The starting design is an 82-residue helical minibinder against a PadR-like family transcriptional regulator from Bacillota. All structures and binding outcomes described here come from computation, and none has been measured.

The target sequence, which may be one domain of the protein: MGRKKALDENILTDSTYYILLALSVPKHGYAIMQEVSEKSNETVEIGPASLYTILNKLQKNNLIELIEDSTDRRKCYKLTERGKEIIIHDIERRKKMVEYGEEVLNIIKG

The starting binder: SEEEEREIFEAAIEFLKNILDGAENPVKKGENLEEIMYEEEFEPLMSELARMGRKVGLYDEFLEVYEEAKAAREAAEAARAQ

The predicted pose of the binder on its target:
């Protein structure tokens, strides 16, 4: 298929971005969905199928991993060191996007 | 789009199959599912996959995974009750 949706580690979708940010603290899938909705001011809503599809892709690419929760028999997801590096890179990319947008704002407001 | 939903559906089905295929007996399959998702998350996920499967013409693929996952969860619950 010429449209395989491989993970692009240099450019995160909004959904992947928020999921990785939510995993700054290890948590379960339901908690991830809730935090993404809240932190995006409800502009990003992730359904269960999409969530587990993204989590599986992130795990296969070694951006997140499962760990055992010492207080619960269920496992949590957490960022790997590589996952943290990818977030840092994408935050910088988004900063540059905002800077350009602000320059344009000054033009169209004038 | 239907193409996006097909891709999400197929990836989610593959994800579930990988969890189930990670063990050979139903009790362990169910325990593996429970390690990944809370009990309350299972039925909403299955409901969403059923809807998507119907829409993209892959409902039989959904049913196969659902019946195995449901049986595995029931087996794990039964084992805990003893």

The binder's first helix lies against a target helix, with I8 on target A49, A11 on T53, and F15 on Y52 and N56. In its second helix, E35 pairs backbone to backbone with target K75 and also forms a salt bridge with it, while I36 rests against target Y52 and L66. In the following loop, M37 meets target Y52 and Y38 reaches target H28, D72 and R74. From the third helix, E41 hydrogen bonds to target Y52 and the backbone of Y30, L45 covers target P48 and A49, and E48 hydrogen bonds to the backbone of A49.

## Design 1: Y38→G and L45→I

The binder mutations Y38→G in the loop and L45→I in the third helix leave predicted affinity about the same. Glycine gives up the tyrosine's hydrogen bonds to target H28 and D72 and only grazes R74. Isoleucine keeps target P48 but trades A49 for Y52. Elsewhere, binder E34 gains a salt bridge with target R73 and binder L49 meets A49, while the first helix loses some packing. Gains and losses may cancel, and the starting design is retained.

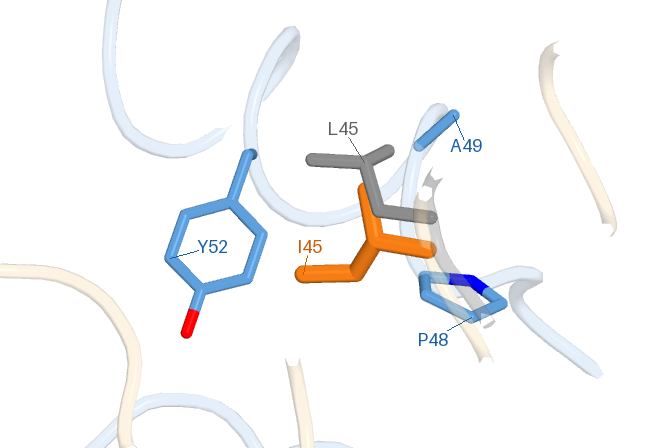
L45→I beside target P48, A49 and Y52, with the old side chain in gray, the new one in orange and target residues in blue. Dashes in these pictures mark polar contacts in a single prediction; the discussion ignores those that don't recur across predictions.

## Design 2: I8→Y and M37→D

With I8→Y in the first helix and M37→D in the loop, the binder is predicted to bind more weakly. Originally I8 sits against target A49 and M37 against target Y52, but the variant cannot be placed reliably. A bulky ring may crowd the first site, or a charge may suit the aromatic second site poorly. Neither mutation is kept.

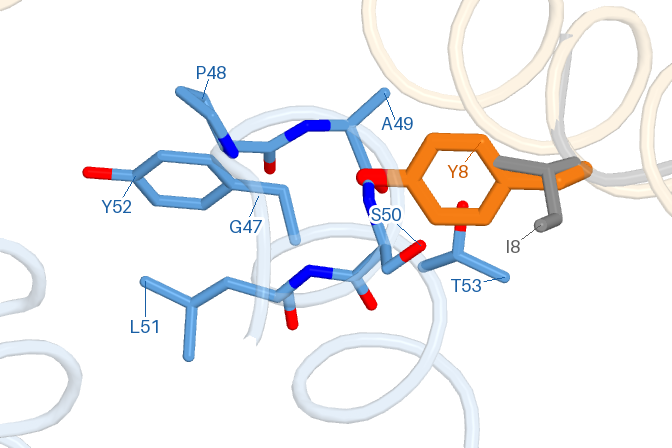
I8→Y, overlaid on the earlier design's pose, with target residues G47 through T53.

## Design 3: M37→A and E41→V

Combining M37→A with E41→V in the third helix is expected to reduce affinity. The variant's position on the target is uncertain, so any explanation rests on the old contacts. Alanine has less reach toward target Y52 than methionine, and valine's side chain cannot make the glutamate's hydrogen bonds to target Y30 and Y52. Either loss could be responsible.

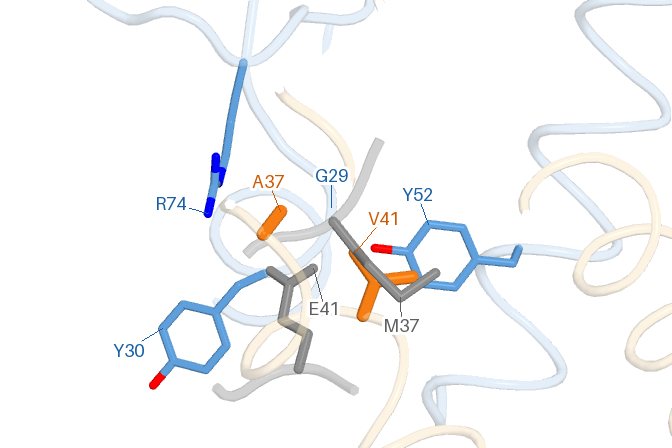
E41→V and M37→A, overlaid on the earlier design's pose, near target G29, Y30, Y52 and R74.

## Design 4: I8→V and E41→I

The pair I8→V and E41→I comes out behind in the prediction, without a dependable binding arrangement. Valine offers target A49 slightly less surface, and isoleucine removes the carboxylate that meets the backbone of target Y30. Both designs lacking E41 fall behind, which suggests that its polar contacts matter, although neither changes it alone.

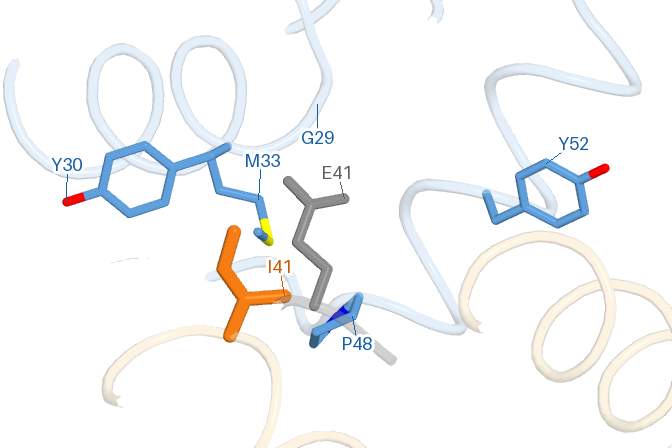
E41→I among target G29, Y30, M33, P48 and Y52.

## Design 5: M37→F

The loop mutation M37→F makes little difference to predicted binding. Phenylalanine leans on target Y52 just as methionine does, so either large hydrophobic side chain seems to serve here. The starting design remains the best design so far.

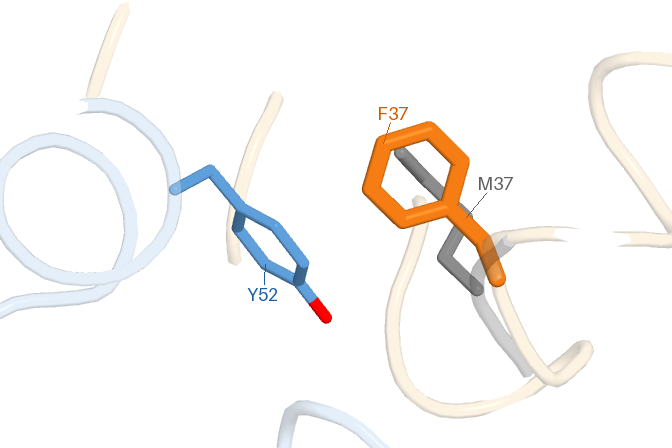
M37→F next to target Y52.

## Design 6: Y38→D

At the neighboring loop position, Y38→D is expected to enhance affinity. The tyrosine's hydrogen bonds to target H28 and D72 disappear, but aspartate stays against target R74 and adds a salt bridge with it. This target loop carries R73, R74 and K75 in a row, so a negative charge plausibly suits it better than a neutral ring. Y38→D is carried forward.

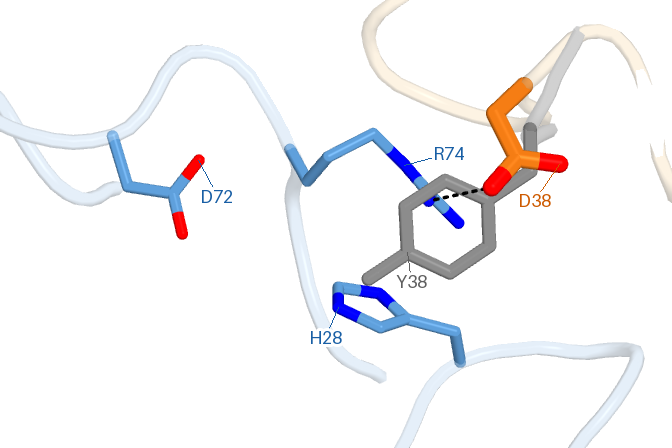
Y38→D with target H28, D72 and R74.

## Design 7: L45→F

Adding L45→F to the best design so far gives a binder predicted to bind more weakly. Leucine here contacts target P48, A49 and Y52. Phenylalanine keeps these and adds a backbone hydrogen bond with target Y30, but binder A12 loses its contact with A49. The larger ring may hold the first helix away from the target, and leucine stays.

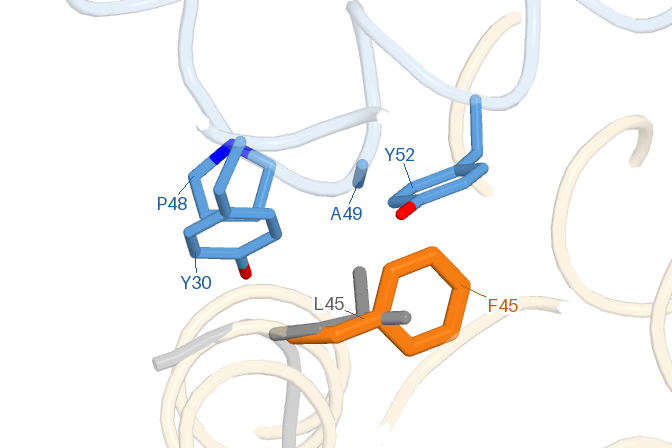
L45→F with target Y30, P48, A49 and Y52.

## Design 8: F15→Y

In the first helix, F15→Y is expected to reduce affinity sharply. The phenylalanine lies against target Y52 and N56, whereas the variant has no trustworthy placement. Only a hydroxyl is added, so the ring's tip may lack either the room or the hydrogen bonding partner that a polar group needs.

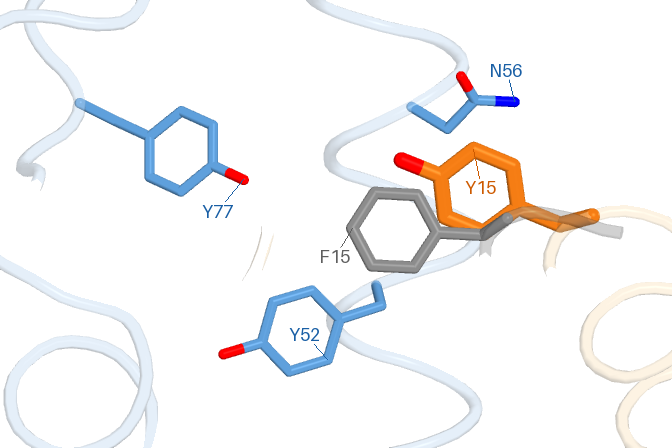
F15→Y near target Y52, N56 and Y77.

## Design 9: I36→Q

The second-helix mutation I36→Q comes out far behind in the prediction. Isoleucine nestles against target Y52 and L66, while glutamine merely brushes those residues and Y77. A flexible amide is probably a poor substitute for a branched hydrocarbon on this largely nonpolar patch.

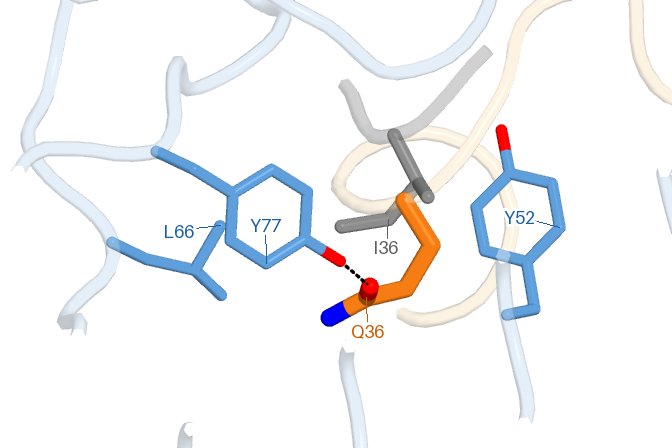
I36→Q facing target Y52, L66 and Y77.

## Design 10: I8→F

With I8→F as its only new mutation, the binder is predicted to bind much more weakly. Isoleucine contacts target A49 and has a backbone hydrogen bond with T53, but the variant's contacts cannot be assigned with confidence. The helices may approach too closely here for an aromatic ring, which would also fit the design containing I8→Y.

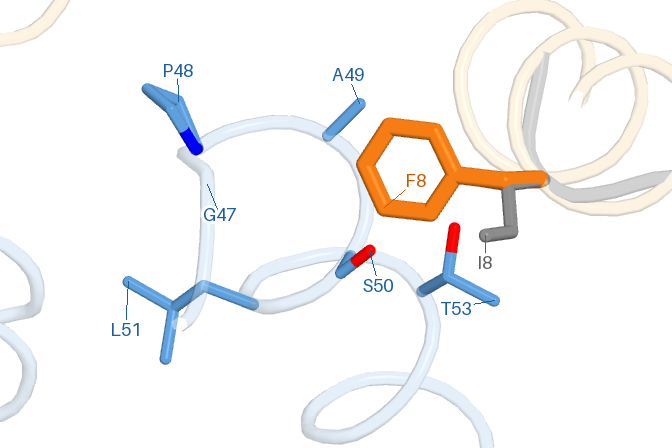
I8→F, overlaid on the earlier design's pose, near target P48, A49, S50 and T53.

## Design 11: E35→Y

In the second helix, E35→Y is expected to reduce affinity greatly. Glutamate engages target K75 through backbone pairing, side-chain packing and a salt bridge, and no convincing complex emerges for the variant. Tyrosine could in principle keep the backbone pairing, so the lost charge or added bulk is the likelier cause.

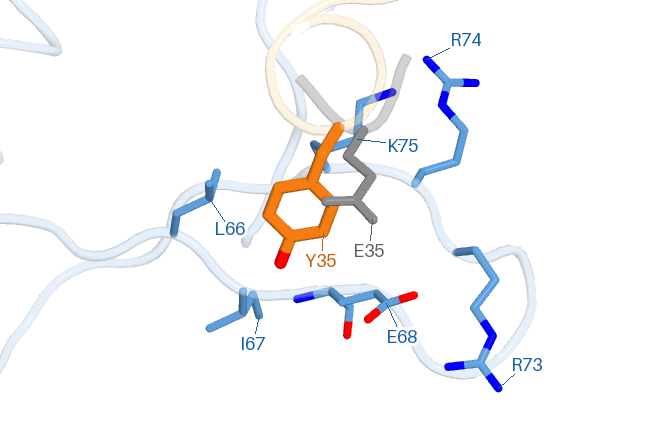
E35→Y with target L66, E68, R73, R74 and K75.

## Design 12: L49→F

Making L49→F in the binder's third helix puts the design far behind in the prediction. Leucine has only glancing contact with target A49, and the variant's placement is unresolved, so contacts do not explain the drop. The ring might crowd the interface or disturb the binder's own helix packing.

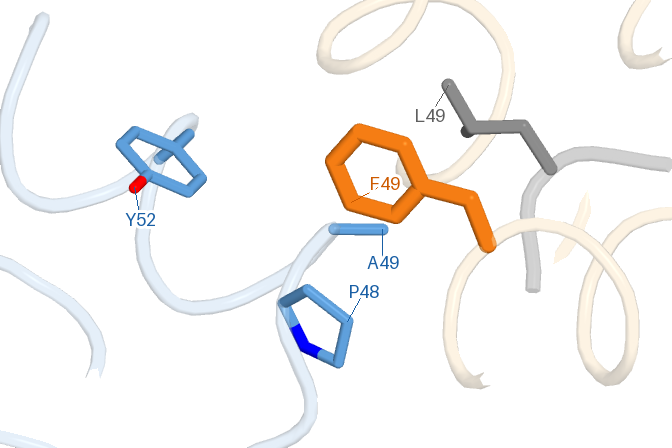
Binder L49→F beside target P48, A49 and Y52.

## Design 13: E40→K and E48→D

With E40→K and E48→D, both in the third helix, the binder is predicted to bind more tightly. Position 40 has no persistent contact with the target before or after. The shorter aspartate keeps the hydrogen bond to the backbone of target A49 and shifts its packing from A49 to P48.

These target residues begin a helix, where exposed backbone NH groups generally welcome a carboxylate. Aspartate may fit there more neatly, or lysine may ease repulsion within the acidic binder. The effects cannot be separated, and both mutations join Y38→D in the best design so far.

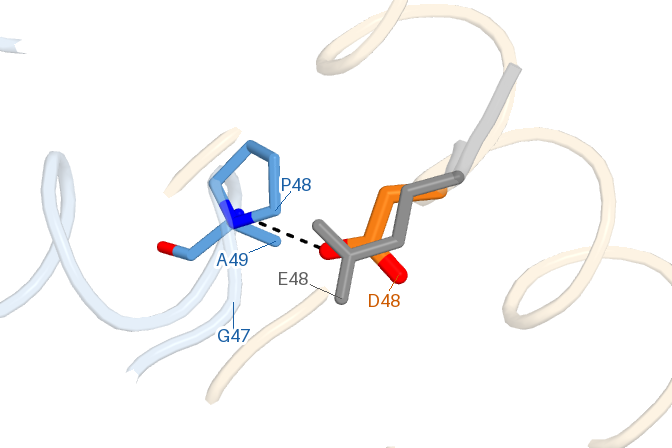
Binder E48→D beside target G47, P48 and A49.

## Design 14: P44→A

Also in the third helix, P44→A comes out far ahead in the prediction. Proline and alanine both only skim target P48. Elsewhere, binder E34 gains contact with target R73, and binder I36 loses a backbone hydrogen bond with R74. These shifts hardly explain so large a change.

Proline lacks the backbone NH needed for helical hydrogen bonding, whereas alanine strongly favors helices. A more regular helix may therefore present binder E41, L45 and D48 better. P44→A is carried forward.

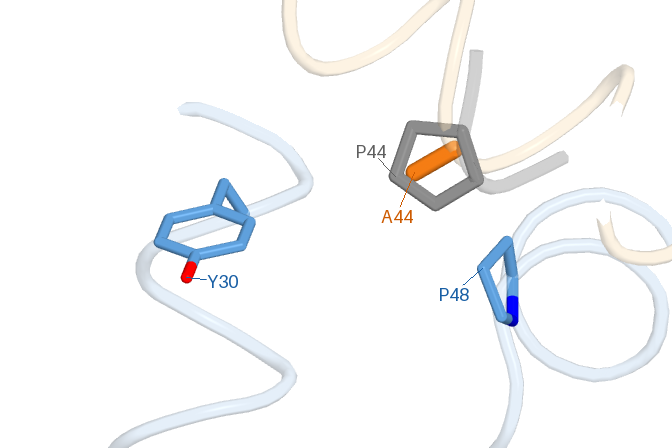
P44→A near target Y30 and P48.

## Design 15: D48→I

The binder carrying D48→I is predicted to bind far more weakly than the best design so far. Isoleucine still touches target P48 but loses the hydrogen bond to the backbone of A49. Binder E34 and D38 also lose their packing against target R73 and R74, respectively. Since glutamate and aspartate both make that hydrogen bond, the site appears to need an acceptor, and D48 stays.

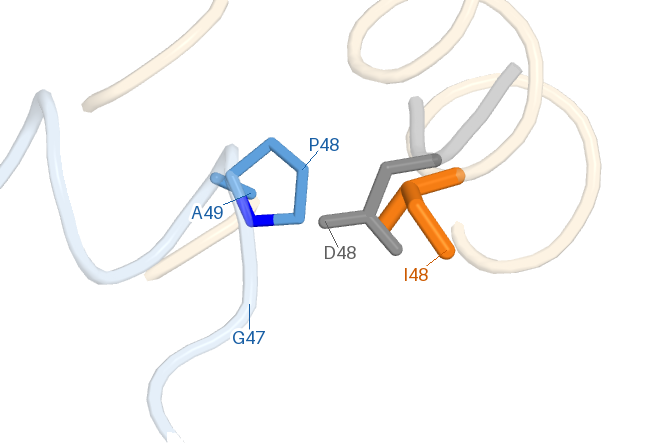
Binder D48→I beside target G47, P48 and A49.

## Design 16: I36→W

In the second helix, I36→W is expected to reduce affinity. In the best design so far, isoleucine rests on target Y52. Tryptophan instead lies against target L66, K75 and Y77, with backbone hydrogen bonds to Y52 and R74. Meanwhile, binder D38 loses its packing and salt bridge with target R74, and binder E34 loses contact with R73. The large ring seems to gain its contacts at the expense of more useful ones, and it is not kept.

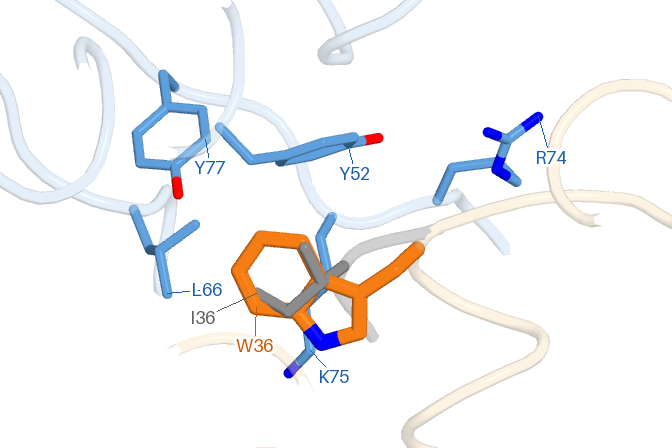
I36→W among target Y52, L66, R74, K75 and Y77.

## The resulting design

The best design overall is design 14, which carries Y38→D, E40→K, P44→A and E48→D. It comes out far ahead of the start in the prediction, and its interface is modelled with confidence.

Its sequence: SEEEEREIFEAAIEFLKNILDGAENPVKKGENLEEIMDEKEFEALMSDLARMGRKVGLYDEFLEVYEEAKAAREAAEAARAQ

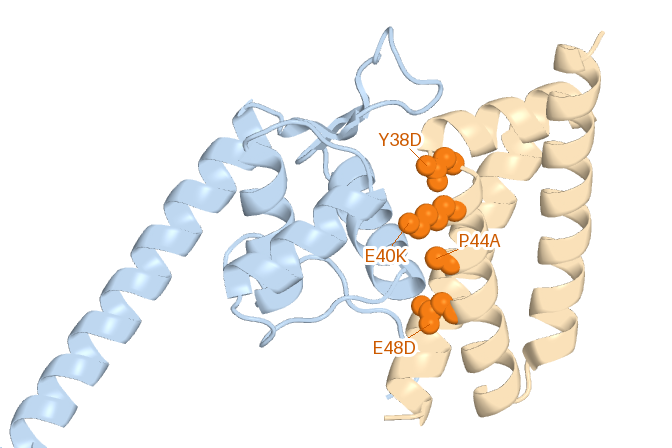
The whole final complex, with the target in pale blue, the binder in pale orange and the side chains that differ from the start as orange spheres.

The predictions favor closely fitted nonpolar side chains along the target helix from P48 to N56, supplied by binder I8, A11, A12, F15, I36, M37 and L45. Position 37 accepts phenylalanine as well as methionine. The aromatic replacements tried at binder positions 8, 36, 45 and 49 are disfavored, as are the more polar ones at 15 and 36.

Around this core, the predictions favor acidic binder residues with specific target partners: E35 with K75, D38 with R74, E41 with R74 and the backbone of Y30, and D48 with the backbone of A49. The evidence for E41, and for aspartate over glutamate at 48, comes only from paired mutations. Overall, the predictions favor keeping these carboxylates, avoiding extra bulk at the closely fitted positions, and using alanine in place of proline at binder position 44.